Target, a HicB-like antitoxin domain-containing protein from candidate phyla bacteria (possibly a single domain of it): MKKTGTAHKIYNYIAIFDPAEEGGFNVSFPAFPGCVTFGKTFEEAKGKAREVLGLWLEELFARRERIPMRKSRPIIDEVEVTVRTR

Starting binder, a 123-residue nanobody: QVQLQESGGGLVQAGGSLRVSCAASGRTLSLYSTAWFRQAPGKEREFLAAMDPLRKTEYGDSVRGRFTISRDYAKNSVDLQLDGLRPEDTAVYYCAADLGSSDVRSPESYDYWGQGTQVTVSS

Co-folded model of the target and the binder:
């Protein structure tokens, strides 16, 4: 038989988009060391990031491996200071 | 699951060239680290070249300067240009792929393998 219903779960992980020296963006996922990709533009990098993360999770599920779960999202912020330079 | 198929092997005279190709189906190959290995009868599998998803390349010492790895996005393939071929390059050439970036030189890093393509170099 076919499916009469499908179960899906949404996963959210931080991706880092680093401008590459040659142009485009190198993408990495702190939660998944070694899960990386590259896009020539930010839009392409975003699309490939979704694709590679999906594949990575599929392989973890297939191997019955533990998937890292965050209790809270990291906060990335700037800290401003004023210092006397002379 | 990525499916890999090598092609481009054949018989060539010493000093000649061949291009072997690793085409993928089912998945976008540029998301994977892709490597070429070869194995001659009675020998261990030898690392030739790899390209990771960040496009970083590595080459085995025995083939550096003679072989060139490249990616063809339109064909969803990773190719190895074999120049300056010698009889000792005779082997079955294997393509391998793995998600992510790891020890690209080790065959144990790769979960997906093609069936191989024979390269024979006559003197």
């Amino acid at each position: 038989m076919k499916k009469t219903g499908t179960a899906h779960k949404i996963y959210n992980y931080i991706a880092i988009f680093d401008p590459a020296e040659e142009g485009g963006f190198n993408v990495s996922f702190p939660a998944f060391p070694g899960c990386v990709t590259f896009g020539k533009t930010f839009e392409e990098a975003k699309g490939k990031a979704r694709e590679v993360l999906g594949l990575w999770l599929e392989e973890l599920f297939a191997r019955r491996e533990r998937i890292p779960m965050r209790k809270s999202r990291p906060i990335i912020d700037e800290v401003e200071v004023t210092v006397r330079t002379r | 699951q990525v499916q890999l198929q090598e092609s481009g092997g054949g018989l060539v005279q010493a000093g000649g060239s061949l291009r072997v190709s690793c085409a993928a189906s089912g998945r976008t190959l540029s998301l994977y680290s892709t490597a070429w290995f070869r194995q001659a009868p009675g020998k261990e599998r030898e690392f030739l070249a790899a390209m990771d998803p960040l496009r970083k390349t590595e080459y085995g010492d025995s083939v550096r300067g003679r072989f060139t790895i490249s990616r063809d996005y339109a064909k969803n393939s990773v190719d190895l240009q074999l120049d300056g071929l010698r009889p000792e390059d005779t082997a079955v050439y294997y393509c391998a792929a793995d998600l992510g970036s790891s020890d690209v030189r080790s065959p144990e890093s790769y979960d997906y393998w093609g069936q191989g393509t024979q390269v024979t170099v006559s003197s």

The site combined a helical surface of the target (K48, E51, V52, L55, W56, E58, E59 and R63) with strand residues (N26 and V36 to F38) and loops around E22 and G34. The nanobody's CDR1 lay against the helical surface, CDR2 covered the strands and reached target E22, and CDR3 stretched from target G34 to R63. Residues are numbered sequentially along each chain, not by an antibody scheme.

All structures and mutational effects came from computation, and none was measured experimentally. Each mutant was made from, and compared with, the best binder so far, called the parent.

## Mutant 1: S30D

S30D in CDR1 left predicted affinity about unchanged. The serine's hydrogen bond to target K48 became a salt bridge, but binder R27 lost its salt bridge to target E58, and binder T28 its hydrogen bond to target E51. These changes may have cancelled out, and the parent was kept.

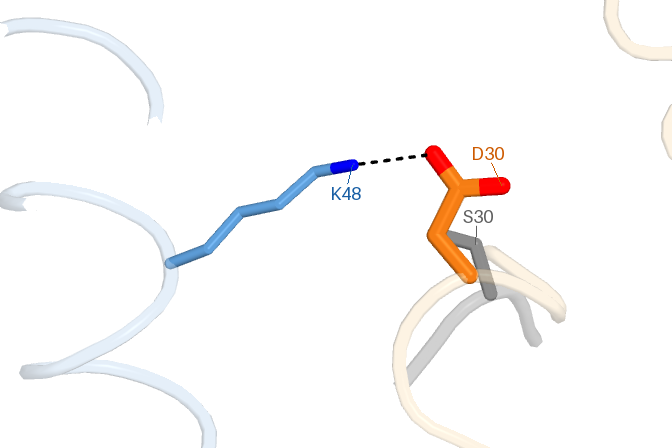
S30D beside target K48, with the old side chain in gray, the new one in orange and the target in blue. The close-ups each come from a single predicted structure, whose polar contacts are dashed; the description keeps to bonds found in a majority of the models.

## Mutant 2: R55G

With R55G in CDR2, predicted affinity decreased. The arginine had rested against target E22 and F38 and formed a salt bridge with E22. Glycine, lacking a side chain, made no lasting contact in its place.

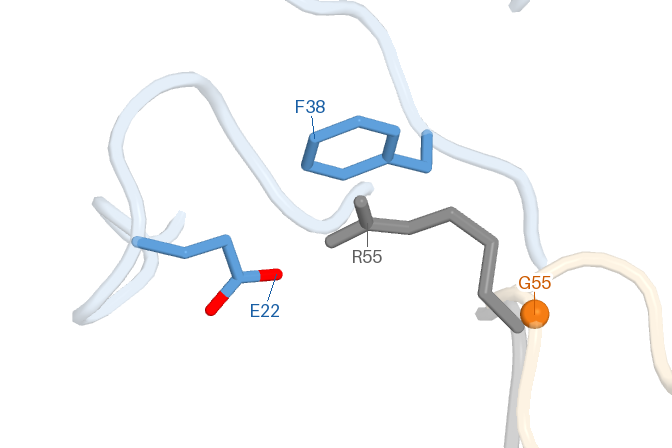
R55G with target E22 and F38.

## Mutant 3: R55Y + D111W

R55Y + D111W, in CDR2 and CDR3, gave a predicted loss. It removed the charges that had paired binder R55 with target E22 and binder D111 with target R63. The mutant could not be placed reliably on the target, so the new aromatic contacts were unknown, and neither mutation could be blamed alone.

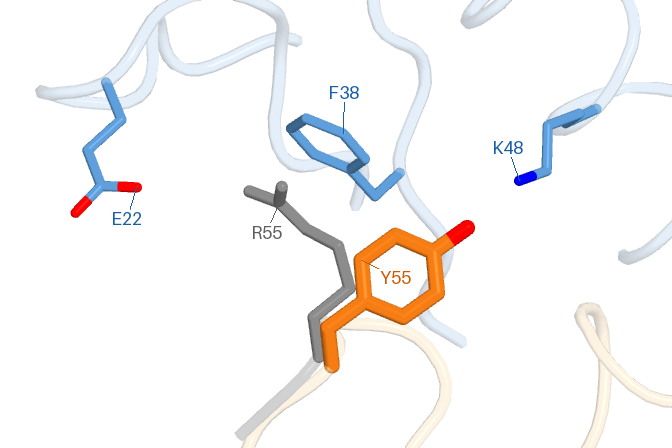
R55Y with target E22, F38 and K48.

## Mutant 4: R55N

The R55N mutant was predicted to bind more weakly. Asparagine only grazed target F38 and gave up the salt bridge to target E22. Polarity alone apparently could not replace arginine's reach and charge.

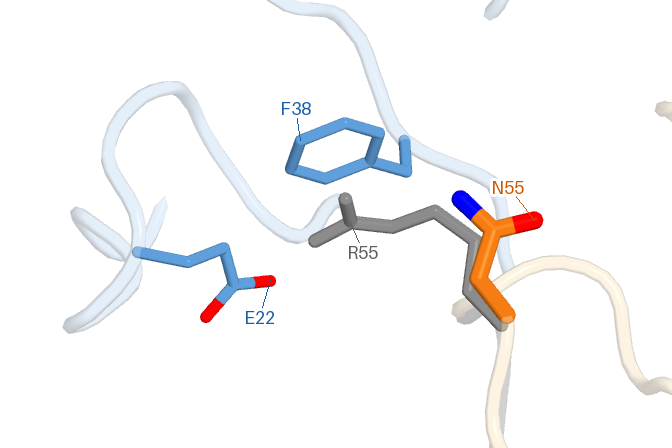
R55N with target E22 and F38.

## Mutant 5: G100W

G100W in CDR3 decreased predicted affinity. Glycine had just brushed target G34 and W56, whereas tryptophan packed against target W56, E59, L60 and R63. The added contacts did not explain the loss, a reminder that a larger interface need not be a better one.

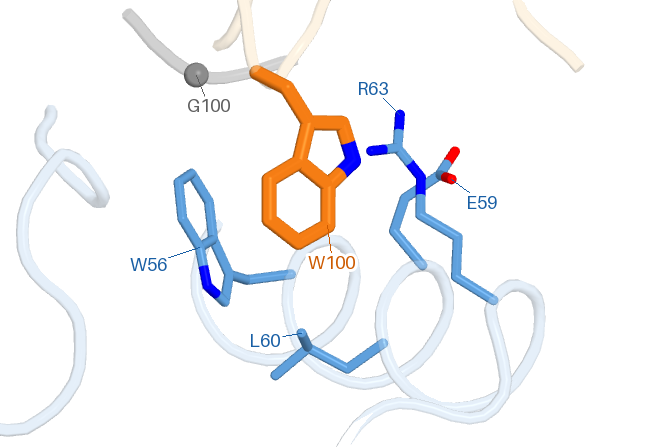
G100W with target W56, E59, L60 and R63, the old binder laid onto the new pose.

## Mutant 6: R55D

R55D caused a large predicted loss, and the complex had no dependable pose. Swapping the positive partner of target E22 for a short acid plausibly turned attraction into repulsion.

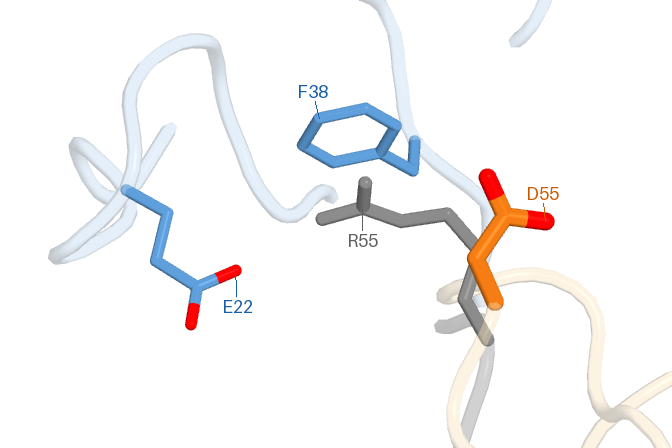
R55D with target E22 and F38.

## Mutant 7: R55L

Predicted affinity fell steeply with R55L, and the binding mode was again uncertain. Leucine could in principle pack against target F38, but it cannot pair with target E22. Hydrophobicity thus seemed no substitute for the arginine either.

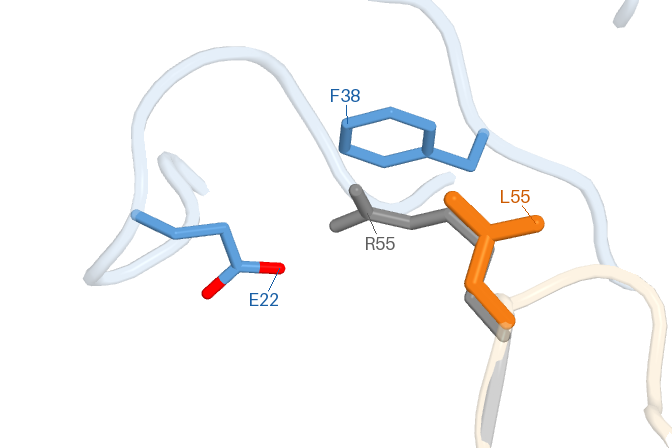
R55L with target E22 and F38.

## Mutant 8: R27F

The CDR1 mutant R27F was predicted to bind much more weakly. Arginine had lain against target L55 while forming a salt bridge with target E58. No reliable pose emerged, but phenylalanine could at best supply the packing, so the missing charge was a possible cause.

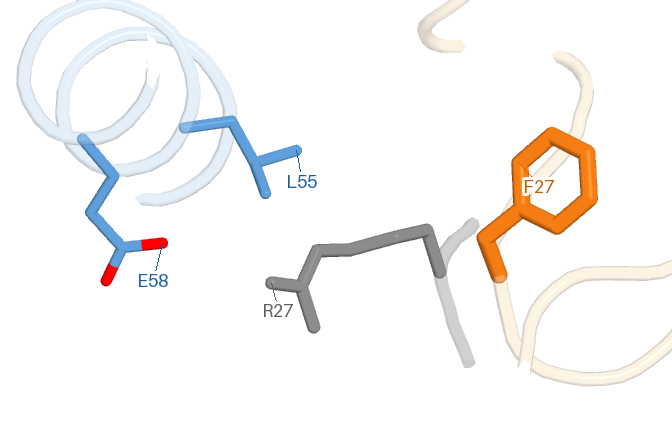
R27F with target L55 and E58.

## Mutant 9: G100D

G100D increased predicted affinity, and this mutant became the parent. Aspartate packed against target W56, which glycine had scarcely reached. Elsewhere, binder D98 came near the like charge of target E59, and binder T28 lost its hydrogen bond to target E51. The compact new contact may have outweighed those costs, and replacing glycine may also have steadied CDR3.

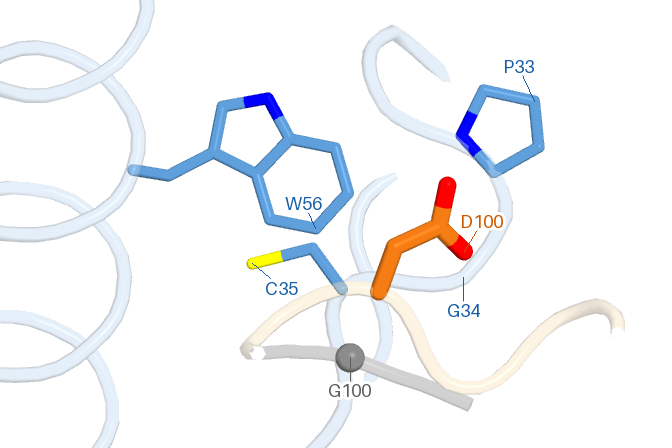
G100D with target P33, G34, C35 and W56.

## Mutant 10: R27S + L99R

Combining R27S in CDR1 with L99R in CDR3 brought a large predicted loss and left the pose unresolved. Serine could not reproduce the salt bridge to target E58, while arginine put a charge where leucine had nestled against target L55, W56 and E59. Either mutation, or both, could have been responsible.

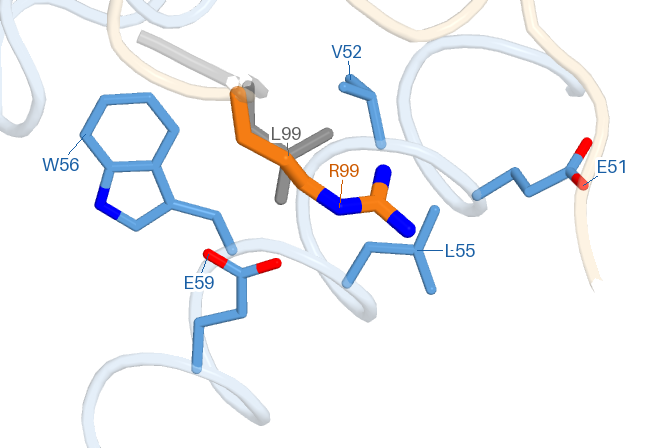
L99R with target E51, V52, L55, W56 and E59, the mutant laid onto the parent's pose.

## Mutant 11: L31K

L31K in CDR1 sharply decreased predicted affinity. Leucine had packed against target K48, E51 and V52, and the mutant had no trustworthy placement. Charged residues also offer nonpolar stems, so this patch probably suited a hydrophobic partner better than a lysine that is costly to pull out of water.

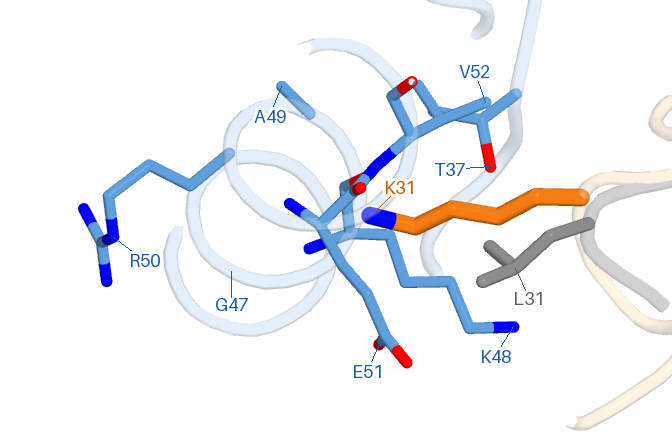
L31K with target T37 and G47 to V52, the mutant laid onto the parent's pose.

## Mutant 12: R27F + Y32S

R27F + Y32S was predicted to bind far more weakly. Both original CDR1 residues had leaned on target L55, and the mutant's contacts could not be established. Since R27F alone had caused a large predicted loss in the earlier parent, the effect of Y32S remained unknown.

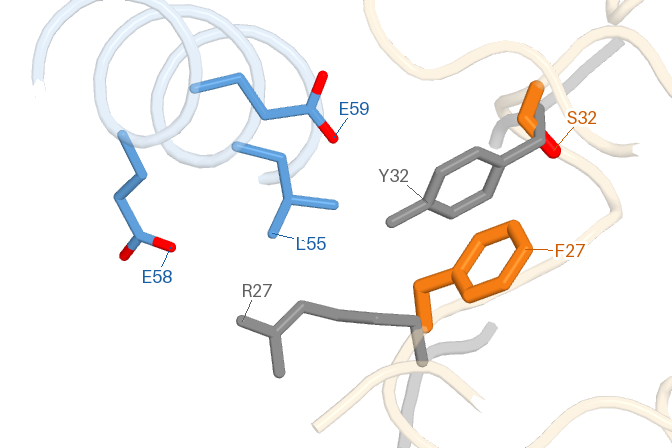
R27F + Y32S with target L55, E58 and E59, the mutant laid onto the parent's pose.

## Mutant 13: L54G

A predicted loss followed L54G in CDR2. Leucine had covered the target's strand residues N26, V36 and T37, whereas glycine only skimmed them and F38. Binder P53 gained packing against target T37, and binder D98 was no longer close to target E59, but these changes apparently did not make up for the missing side chain.

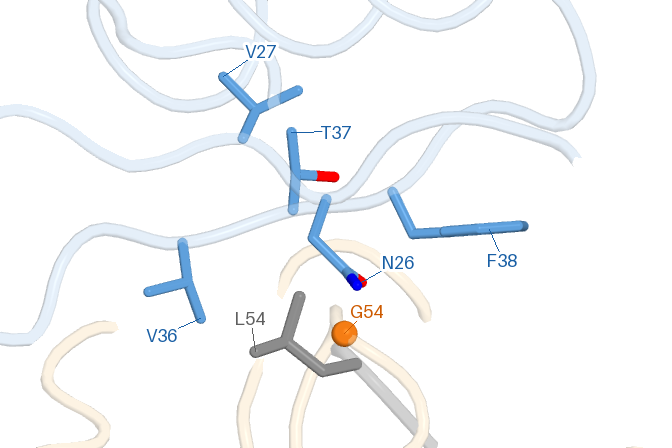
L54G with target N26, V27, V36, T37 and F38.

## Mutant 14: S30N

S30N lowered predicted affinity. In this parent the serine made only glancing contact with target K48, and asparagine did the same, so the local contacts offered no explanation. The cost may have been indirect: binder Y32 lost its packing against target L55, although binder S101 gained some against target G34.

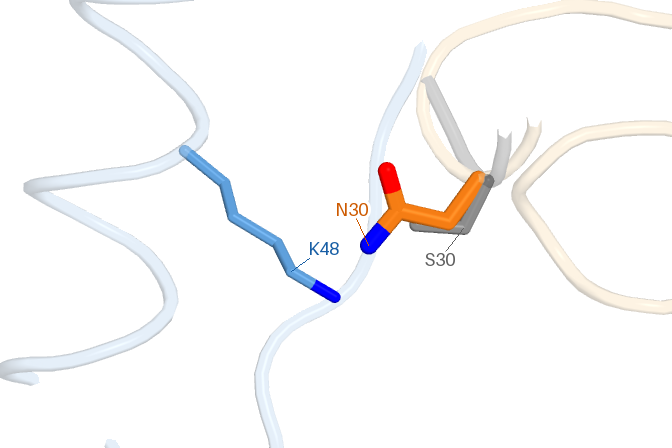
S30N with target K48.

## Mutant 15: D100Y

D100Y produced a large predicted loss. Tyrosine kept the contact with target W56 and added L60, and binder D98 no longer sat near target E59. However, the backbone hydrogen bond between binder S101 and target G34 disappeared, as did the packing of binder Y112 against target E59. Taken with G100W, this suggested that CDR3 accommodated a bulky ring poorly here.

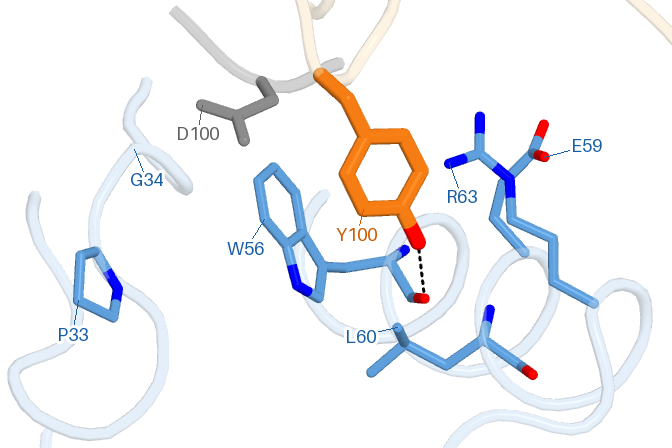
D100Y with target P33, G34, W56, E59, L60 and R63.

## Mutant 16: D111N

The CDR3 mutant D111N was predicted to bind more tightly and became the parent, now carrying G100D + D111N. Aspartate had formed a salt bridge with target R63 but also sat near the negative target E59. Neutral asparagine touched both only lightly, so relief from repulsion was probably worth more than the salt bridge.

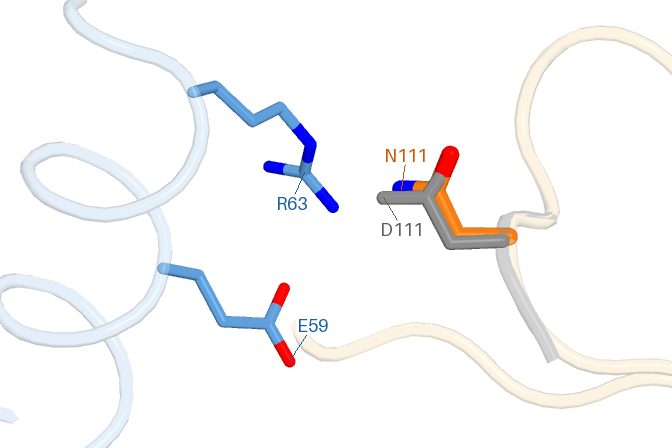
D111N with target E59 and R63.

## Mutant 17: R55G + D100G

With R55G + D100G, predicted affinity decreased greatly, and the pose shifted. Binder position 55 lost its hold on target E22 and F38, while position 100 went from packing against target W56 to faint contact with it and G34. Earlier single mutants had disfavored glycine at each position, so both mutations probably contributed.

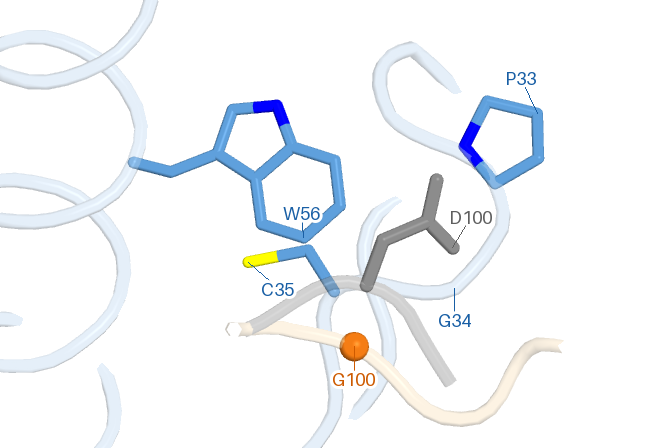
D100G with target P33, G34, C35 and W56.

## Mutant 18: S30R

S30R led to a predicted loss. Where serine had hardly met target K48, arginine placed a positive charge close to it, making repulsion a likely factor. Charge could not be the whole story at this position, since neutral asparagine had also been unfavorable and aspartate had brought no net benefit.

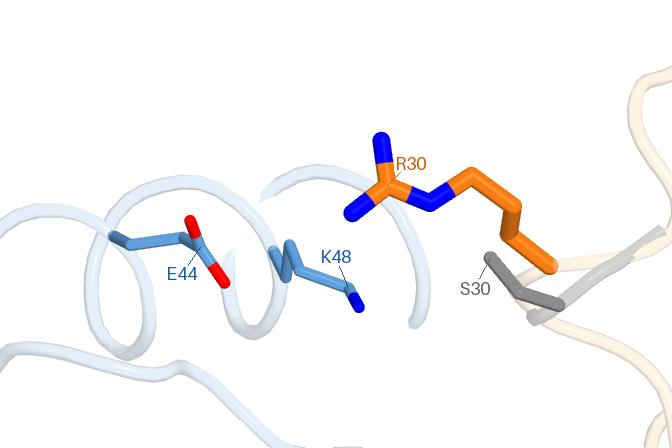
S30R with target E44 and K48.

## Mutant 19: S101N + S102R

S101N + S102R in CDR3 gave a predicted gain and was carried forward. Binder N101 kept the backbone hydrogen bond to target G34 and added packing against target G34 and V36. Binder R102 packed against target P33 and G34, which serine had merely brushed, and hydrogen-bonded to the P33 backbone. The longer side chains seemed to fit this target loop more closely, though their separate contributions were not tested.

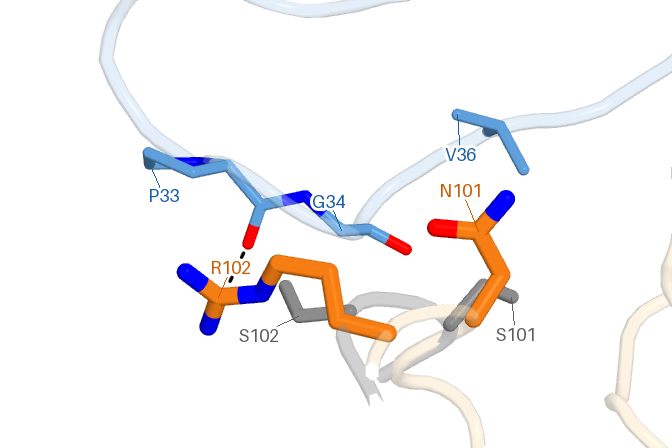
S101N + S102R with target P33, G34 and V36.

## The final design

The best design overall carried G100D + S101N + S102R + D111N, all in CDR3. It was predicted to bind far more tightly than the starting nanobody, and its interface was modelled with confidence.

Final sequence: QVQLQESGGGLVQAGGSLRVSCAASGRTLSLYSTAWFRQAPGKEREFLAAMDPLRKTEYGDSVRGRFTISRDYAKNSVDLQLDGLRPEDTAVYYCAADLDNRDVRSPESYNYWGQGTQVTVSS

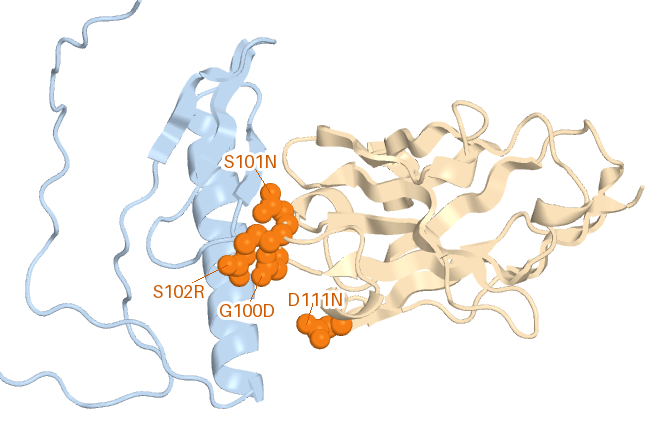
The final complex, with the target in pale blue, the binder in pale orange and the side chains that differ from the start as orange spheres.

## What the target wants from a binder

In CDR1 and CDR2, the predictions favored keeping arginine where the target offered an acid beside a nonpolar residue: binder R27 at target E58 and L55, and binder R55 at target E22 and F38. They also favored leucine at binder positions 31 and 54, against the helical surface and the strands respectively. Binder Y32, P53, L99 and Y112 supplied further packing, although none was mutated alone.

In CDR3, the predictions favored a compact aspartate at position 100 against target W56, a neutral asparagine at 111 near target E59, and the pair N101 and R102 along target P33 and G34, with the backbone hydrogen bond to G34 intact. They argued against replacing binder R27 or R55, trimming position 54 to glycine, and placing lysine at 31, asparagine or arginine at 30, or a large aromatic ring at 100.